The target is the DUF7344 domain-containing protein of Salinigranum halophilum.

Target sequence: MSSTSGSNRTQLPTGEVDLTADELFSVLSDRRRRCVLSALYREDDQLTRESLTAELAHGTQDDPREAAVHLHHLVLPKLEGTTLVSCPNEELVALTSDGSSVATWLDAVT

Starting nanobody, numbered sequentially along the chain: DVQLVESGGGLVQPGGSLRLSCAASESIAGINMLAWYRQGPGEQRELVAVITSTRFALYADSVKGRFTISRDNAKNMVYLLMSNLRPEDTAVYYCNRLDGEPWGQGTQVTVSS

Modelled complex:
């Protein structure tokens, strides 16, 4: 599998992930993105958007409406774009394999 | 919780170097993620670098290759070694736990020709 351009993977104690160090930093630089990953990890790797909104509102001390806006417009697009989460349907958000590795590592270091 | 006091800032010419220090009031050995942030004039505070308890370090793209974060658990110190400084690095720099509060006073870095 050496046909990919350069090394685009990062070795974490919880497993190798298909993110560069720069992509990982970008994900971790936003407290809301960290909160969502942690919430999914605690809740057996998946939650409904409604439940995730509640977790985000609680974790960031935002009102639920503001949390929903941030989740929809900022947090999930980035996490999906880096393939750390997937949305199997309009209501579910789930950790991917890489997402689980990052979230487990994040739990261990925070 | 632990108090973190920043120092080492100053006025420096472009291309210069500074080492920022962050002294903790208590042991940092148990703190998993320590970070440097910065806030430029009229800007929001942004994460610059993070270092874990296992000394795995991550950097913002704007400083990668120029800045090095380190920690010395025995001395309860966190450092940010800044080299090849640019005017856009001008900011107040803060040290904290990742997602930590409260914030210290920070240390001013000014890069000016």
């Amino acid at each position: 599998m050496s046909s990919t351009s350069g090394s685009n993977r990062t070795q974490l104690p919880t497993g190798e992930v298909d993110l560069t160090a720069d992509e990982l930093f970008s994900v971790l630089s936003d407290r809301r993105r960290r909160c969502v990953l942690s919430a999914l990890y605690r809740e057996d790797d998946q939650l409904t958007r409604e439940s995730l909104t509640a977790e985000l509102a609680h974790g960031t001390q935002d009102d639920p409406r503001e949390a929903a806006v941030h989740l929809h417009h900022l947090v999930l697009p980035k996490l999906e774009g880096t393939t750390l989460v997937s949305c199997p349907n309009e209501e579910l958000v789930a950790l991917t394999s890489d997402g689980s590795s990052v979230a487990t590592w994040l739990d261990a270091v925070t | 919780d632990v108090q973190l006091v920043e120092s080492g800032g100053g006025l420096v010419q472009p291309g210069g170097s500074l080492r920022l220090s962050c002294a903790a009031s208590e042991s940092i050995a148990g703190i998993n993620m320590l970070a440097w942030y910065r806030q430029g004039p009229g800007e929001q505070r942004e994460l610059v670098a993070v270092i874990t308890s296992t000394r795995f370090a991550l950097y913002a793209d704007s400083v990668k290759g120029r800045f090095t974060i380190s920690r010395d658990n025995a001395k309860n110190m966190v450092y940010l070694l800044m080299s090849n400084l640019r005017p856009e690095d001008t900011a107040v720099y803060y040290c904290n736990r990742l997602d930590g509060e409260p914030w210290g006073q920070g240390t001013q870095v000014t890069v000016s020709s």

All structures and outcomes here were computed, and none was checked by experiment.

The first variant, V50Q/L58A, was far inferior to the starting nanobody by the score and had no reliable docked model. In the binder's CDR2, L58 had packed against the target's A21, L24 and F25, while V50 had grazed F25. Alanine removes most of the leucine side chain and glutamine brings a polar amide to the same greasy patch, so either could have undermined it.

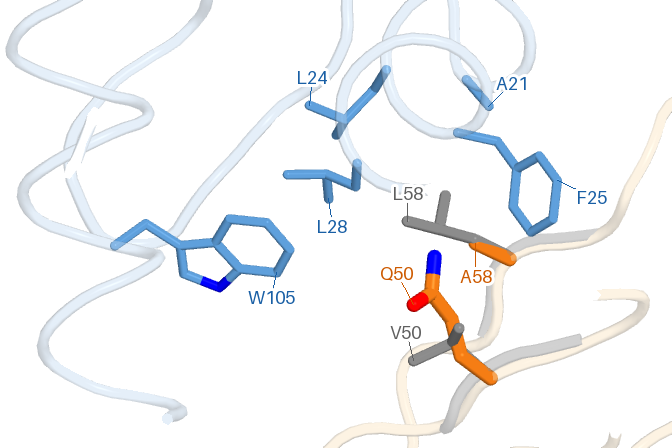
V50Q/L58A overlaid on the earlier pose near target A21, L24 and F25, with old side chains gray, new ones orange and target residues blue. In every panel, a dashed line is a polar contact in that particular model; the description keeps to bonds found in a majority of the models.

With L58M/D99S, the modelled interface deteriorated sharply, and the binder could not be placed with confidence. D99, in CDR3, had lain against the target's R31 and formed a salt bridge with its R34, a charge pairing that serine cannot supply. Methionine kept position 58 hydrophobic, but its more flexible chain may also have fitted less well.

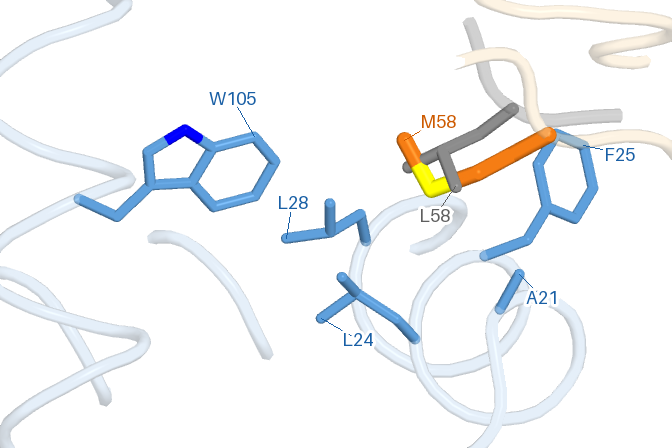
L58M beside target A21, L24 and F25.

N32R/L58F lowered predicted affinity. In CDR1, R32 kept the asparagine's hydrogen bond to the backbone of target A108 and its contact with V109, and added packing on A108. F58 held on to target L24 but exchanged A21 and F25 for L28 and W105, while the binder's F56 lost W105. The larger ring may have displaced its neighbour, although the arginine's share in the result is unknown.

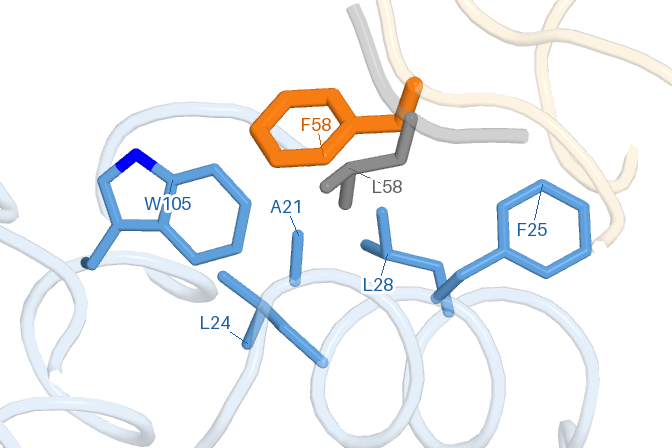
L58F among target A21, L24, F25, L28 and W105.

F56W/D99W was predicted to destabilize the complex severely, leaving no trustworthy pose. The binder's F56, in CDR2, had rested on target W105, where a larger ring might not fit. At position 99, tryptophan replaced the acid that paired with target R34 with a bulky, neutral group.

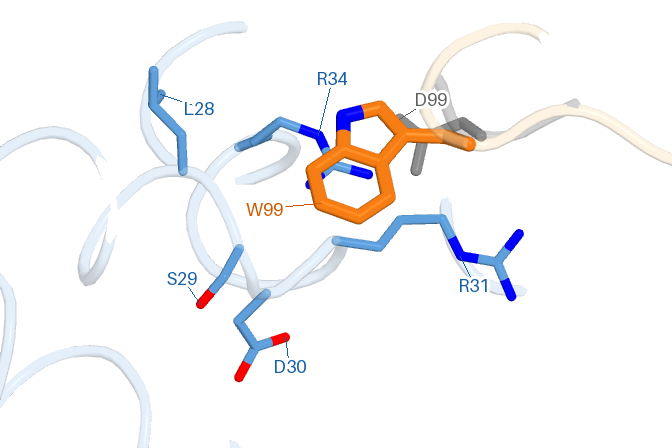
D99W superimposed on the earlier pose, near target R31 and R34.

Predicted affinity fell steeply with L58N/Y59N, and the docking became uncertain. Asparagine is close to leucine in size but polar, a poor match for the target's A21, L24 and F25. The neighbouring Y59 in CDR2 had only brushed target D22 and F25, making position 58 the likelier cause.

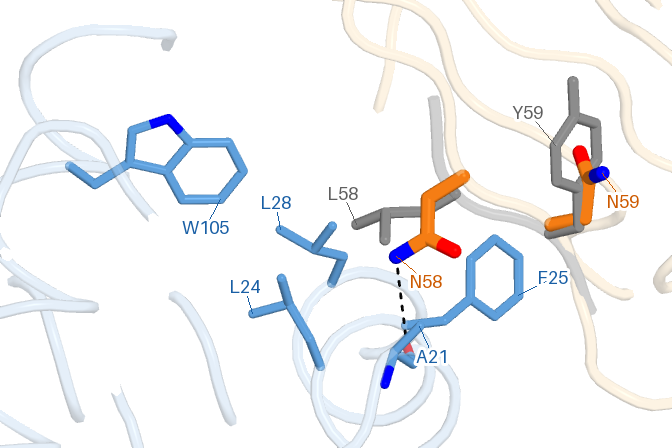
L58N/Y59N with target A21, L24 and F25.

R55Q/G100Q improved the modelled interface and became the incumbent, the design on which subsequent variants were built. Neither position 55 in CDR2 nor position 100 in CDR3 touched the target consistently, before or after. Elsewhere, the binder's F56 gained packing on target T10 and L24. The mutations may have acted through loop shape or charge, but their own contacts did not explain the gain.

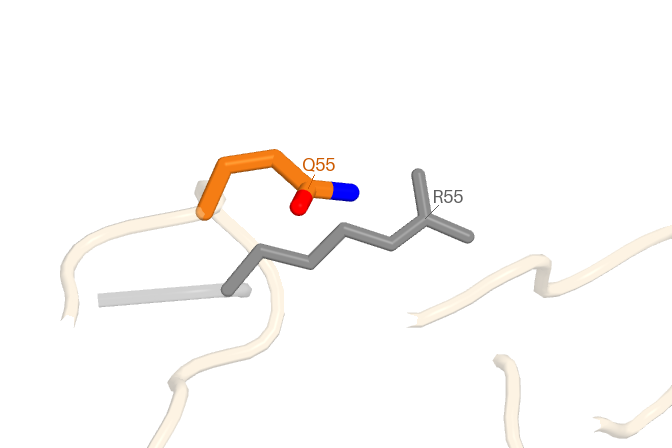
R55Q, with no target residue close enough to draw.

N32K/D99R scored far below the new incumbent and yielded no dependable pose. In the incumbent, D99 formed salt bridges with both R31 and R34 of the target, so arginine put a positive charge where repulsion would be expected. Lysine also replaced the N32 that hydrogen-bonded to the backbone of target A108, and its effect could not be separated.

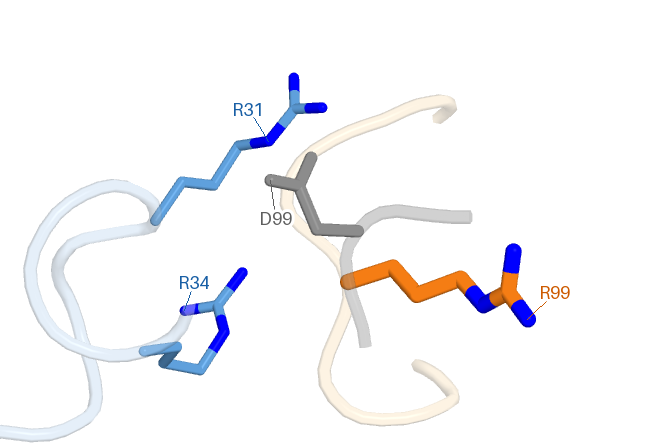
D99R beside target R31 and R34.

For L98F/D99A, the modelled interface deteriorated greatly and the pose shifted. In CDR3, F98 kept the leucine's packing on target R34 and reached L28, but A99 made no lasting contact, so the salt bridges to R31 and R34 were gone. The binder's framework residue L47 left target L28 and S29, and F56 traded T10 for P13. The binder's D61 gained packing and a backbone hydrogen bond with target D22, which evidently did not compensate.

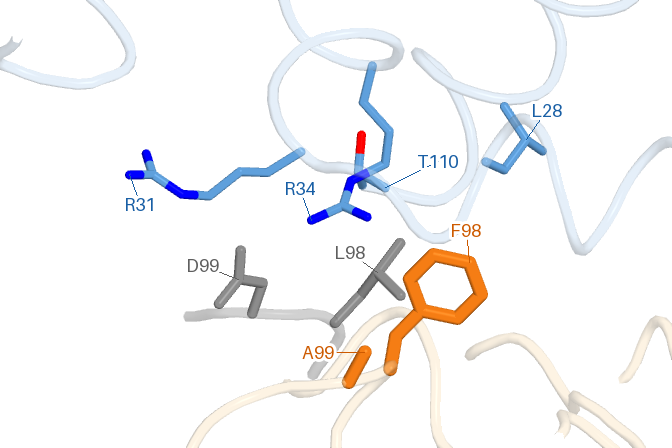
L98F/D99A with target L28, R31, R34 and T110.

F56L/L98V brought a large decrease in predicted affinity, with no well-defined complex. The binder's F56 had packed on target T10 and L24, and its L98 on R34. Both replacements were hydrophobic but smaller, suggesting that reach and shape mattered at one or both sites.

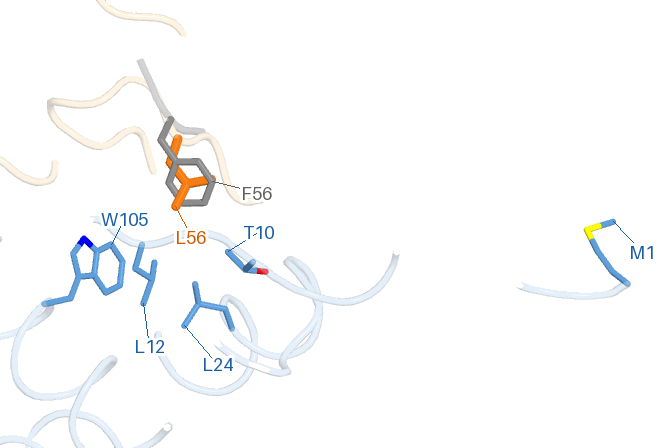
F56L near target T10, L24 and W105.

F56H/L58F was inferior by the score and docked in a different pose. H56 kept target T10 but exchanged L24 for V109. F58 kept target F25, gave up A21 and L24, and met L12 and W105. As in the earlier L58F variant, phenylalanine found hydrophobic partners without reproducing leucine's fit, though the more polar histidine could also have driven the rearrangement.

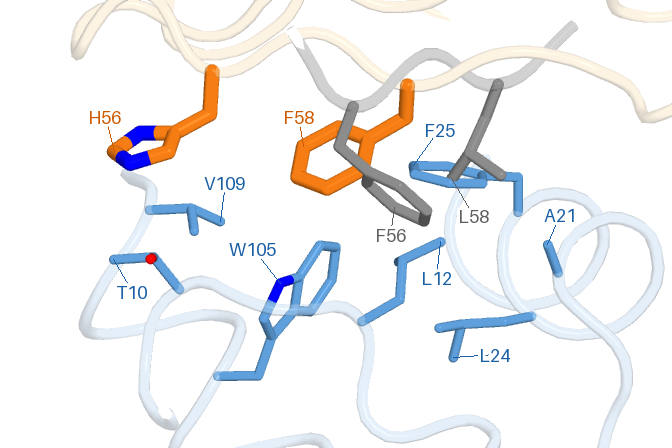
F56H/L58F with target T10, L12, L24, F25, W105 and V109.

A57T/L58V was predicted to be strongly destabilizing, and no convincing pose emerged. The binder's A57, in CDR2, had no regular partner on the target. Valine is shorter than leucine and branches closer to the backbone, so it plausibly fell short of the target's A21, L24 and F25.

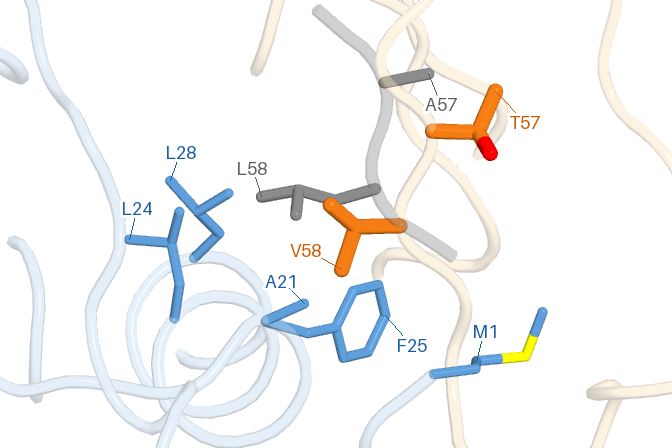
A57T/L58V near target A21, L24 and F25.

The modelled interface also deteriorated markedly with A57N/L98Y, which shifted the pose. N57 stayed clear of the target, while Y98 kept target R34 and added T110. As with L98F/D99A, the binder's L47 lost target L28 and S29, its F56 lost T10, and its D61 settled against D22. Its V50 also gained packing on target F25. A similar shift with D99 intact suggested that a ring at position 98 levered the binder out of place.

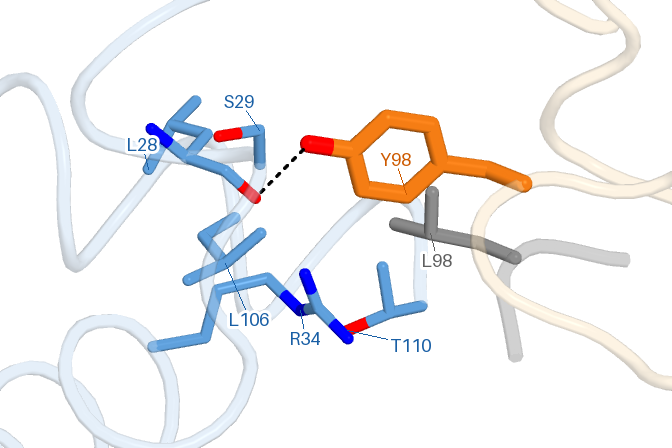
L98Y with target L28, S29, R34 and T110.

T52L/A57Y cut predicted affinity sharply and left the binder's placement unresolved. In CDR2, T52 had only skimmed target W105, and A57 had made no persistent contact. Both side chains grew, so crowding at the interface or within the loop was possible, but the contacts could not show which mutation was responsible.

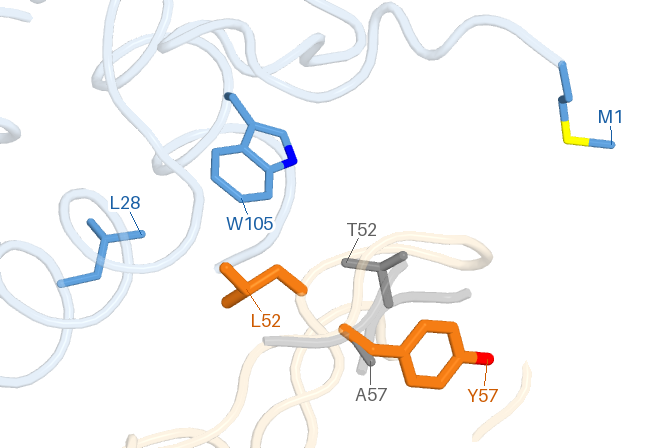
T52L/A57Y near target M1, L28 and W105.

F56W/Y59K proved far inferior by the score. W56 packed on target L12, P13 and W105 in place of T10 and L24, while K59 only grazed A21 and F25. The binder's L58 lost target L24, and the salt bridges from its framework K64 to target D22 and from its D99 to target R31 disappeared. The larger ring may have found its new partners at the expense of the surrounding fit, although the lysine could have contributed.

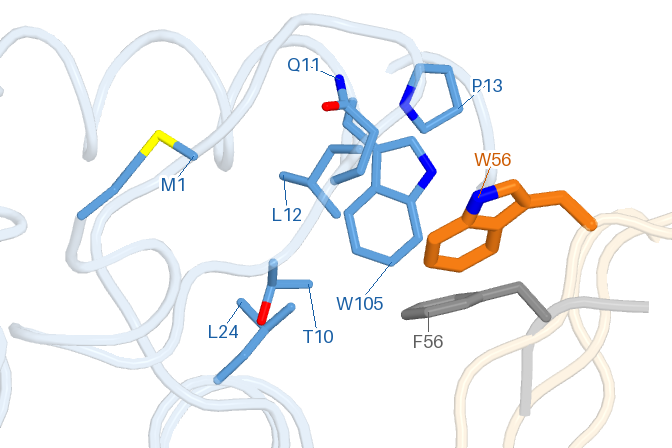
F56W with target T10, L12, P13, L24 and W105.

T52V/A57T increased predicted affinity and was carried forward, joining R55Q/G100Q in the incumbent. V52 packed on target W105 and V109, where threonine had only skimmed W105, and the binder's M33 in CDR1 gained packing on target T110. T57 made no stable contact. Valine replaces threonine's hydroxyl with a methyl at nearly the same size, which suits these nonpolar partners without the bulk of leucine. It was the likelier source of the gain, though it was not tested alone. Threonine's acceptance at 57 also pointed to L58V as the liability in A57T/L58V.

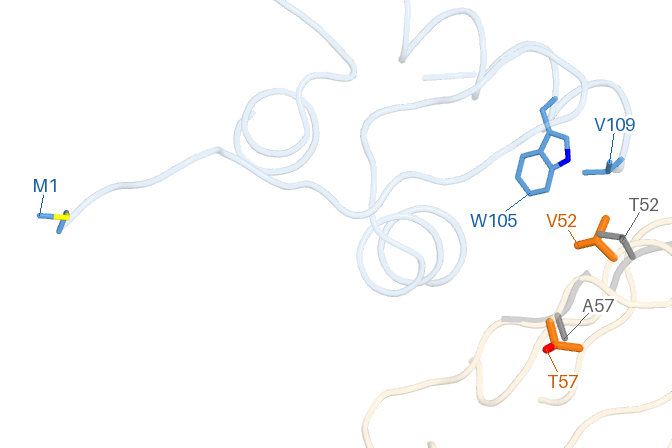
T52V/A57T with target M1, W105 and V109.

Against this incumbent, L58V/D99G was predicted to destabilize the complex heavily and gave no credible pose. Valine again shortened the side chain facing target A21, L24 and F25. Glycine removed the salt bridge to target R34 and the packing on R31, and may have loosened CDR3.

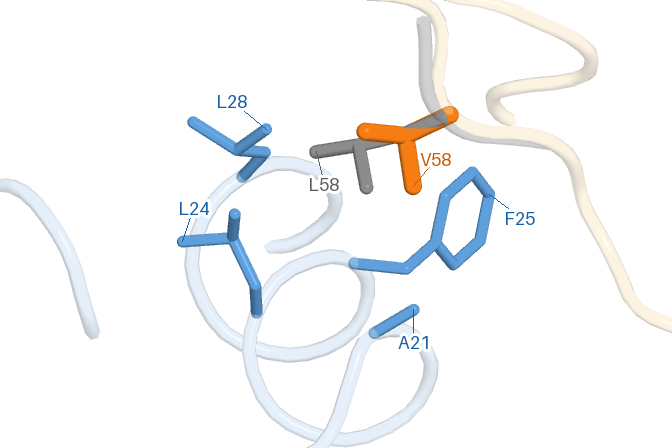
L58V beside target A21, L24, F25 and L28.

L58I/D99N likewise caused a steep drop in predicted affinity, without a reliable model of the complex. Both mutations were conservative: isoleucine has leucine's volume with different branching, and asparagine has aspartate's shape without its charge. The result suggested that the precise fit against target A21, L24 and F25, the charge facing target R34, or both were needed.

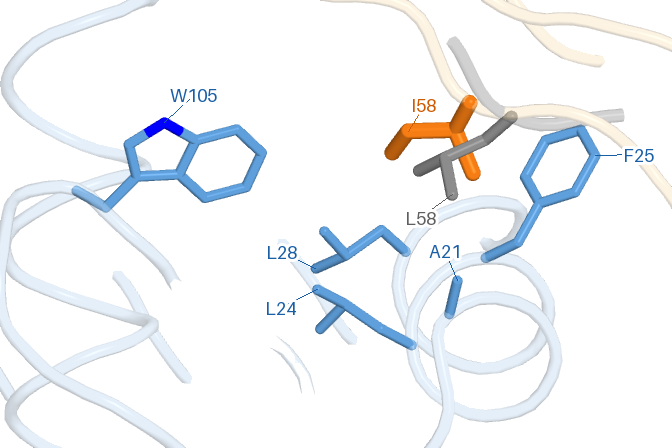
L58I beside target A21, L24 and F25.

With V50R/L98F, the modelled interface deteriorated drastically and no pose could be trusted. Arginine put a long, charged side chain where V50 had lightly touched the target's hydrophobic F25. Phenylalanine again enlarged the residue packed on target R34, a change that had earlier accompanied a shifted pose.

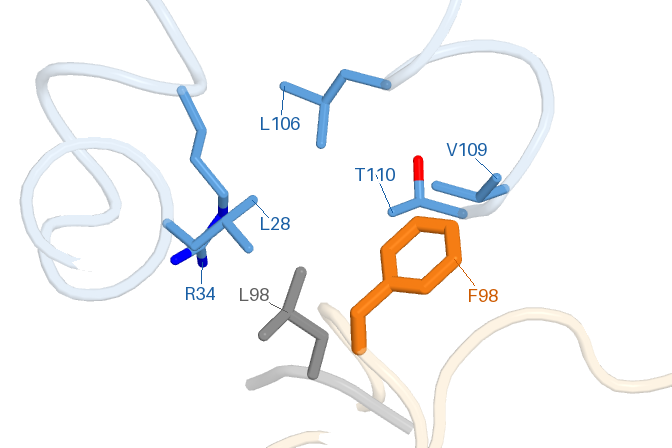
L98F overlaid on the earlier pose, near target L28, R34 and T110.

T54N/E101D left predicted affinity essentially unchanged, so the incumbent was retained. Position 54 in CDR2 and position 101 in CDR3 had no consistent target contacts in either design. The binder's M33 lost packing on target T110 and its V52 on target W105, suggesting that these particular contacts were not decisive.

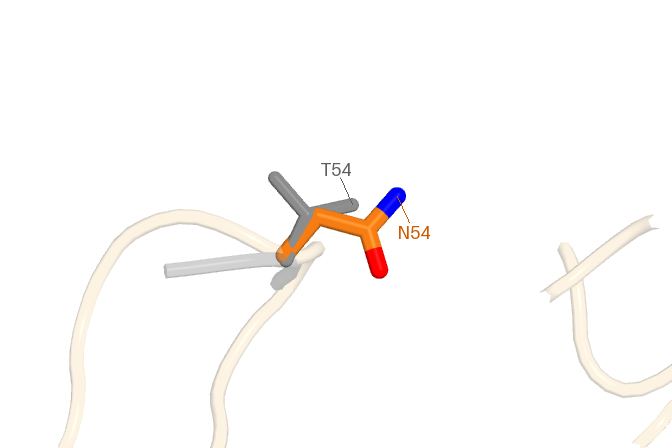
T54N, with no target residue within drawing range.

The best design overall was therefore T52V/R55Q/A57T/G100Q, which was far superior to the starting nanobody by the score and had a confidently predicted interface.

Final sequence: DVQLVESGGGLVQPGGSLRLSCAASESIAGINMLAWYRQGPGEQRELVAVIVSTQFTLYADSVKGRFTISRDNAKNMVYLLMSNLRPEDTAVYYCNRLDQEPWGQGTQVTVSS

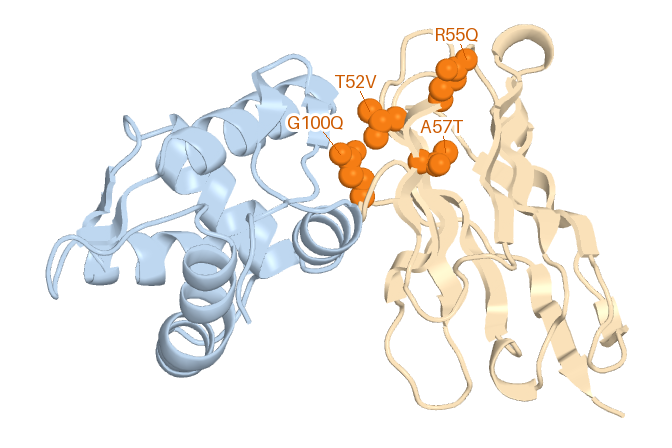
The whole final complex, with the target pale blue, the binder pale orange and side chains that differ from the start as orange spheres.

For this target, the predictions favored close hydrophobic packing on its helices, flanked by salt bridges. The binder's L58 covered target A21, L24 and F25, supported by framework L47 on target F25, L28 and S29 and framework A60 on target F25. The binder's F56 spanned target T10, L24 and W105. Toward the target's C-terminus, the binder's V52 met W105 and V109, its N32 met V109, and its M33 met L28, W105, V109 and T110. On the flanks, the binder's L98 and D99 engaged the target's basic R31/R34 patch, and its K64 paired with target D22. The binder's D61 remained close to that same acid, a possible repulsion that no mutation tested.

The preferred side chains were leucine at 58 and 98, phenylalanine at 56, a small nonpolar residue at 52 and an acid at 99. Every variant that replaced F56, L58, L98 or D99 was inferior by the score, although each carried a second mutation, so individual costs remain inferences. The predictions argued against resizing or reshaping those hydrophobic residues, placing a ring at 98, neutralizing or reversing the charge at 99, and putting polar or charged groups at 50, beside target F25. The predicted gains came from leaving that core intact while making modest changes around it.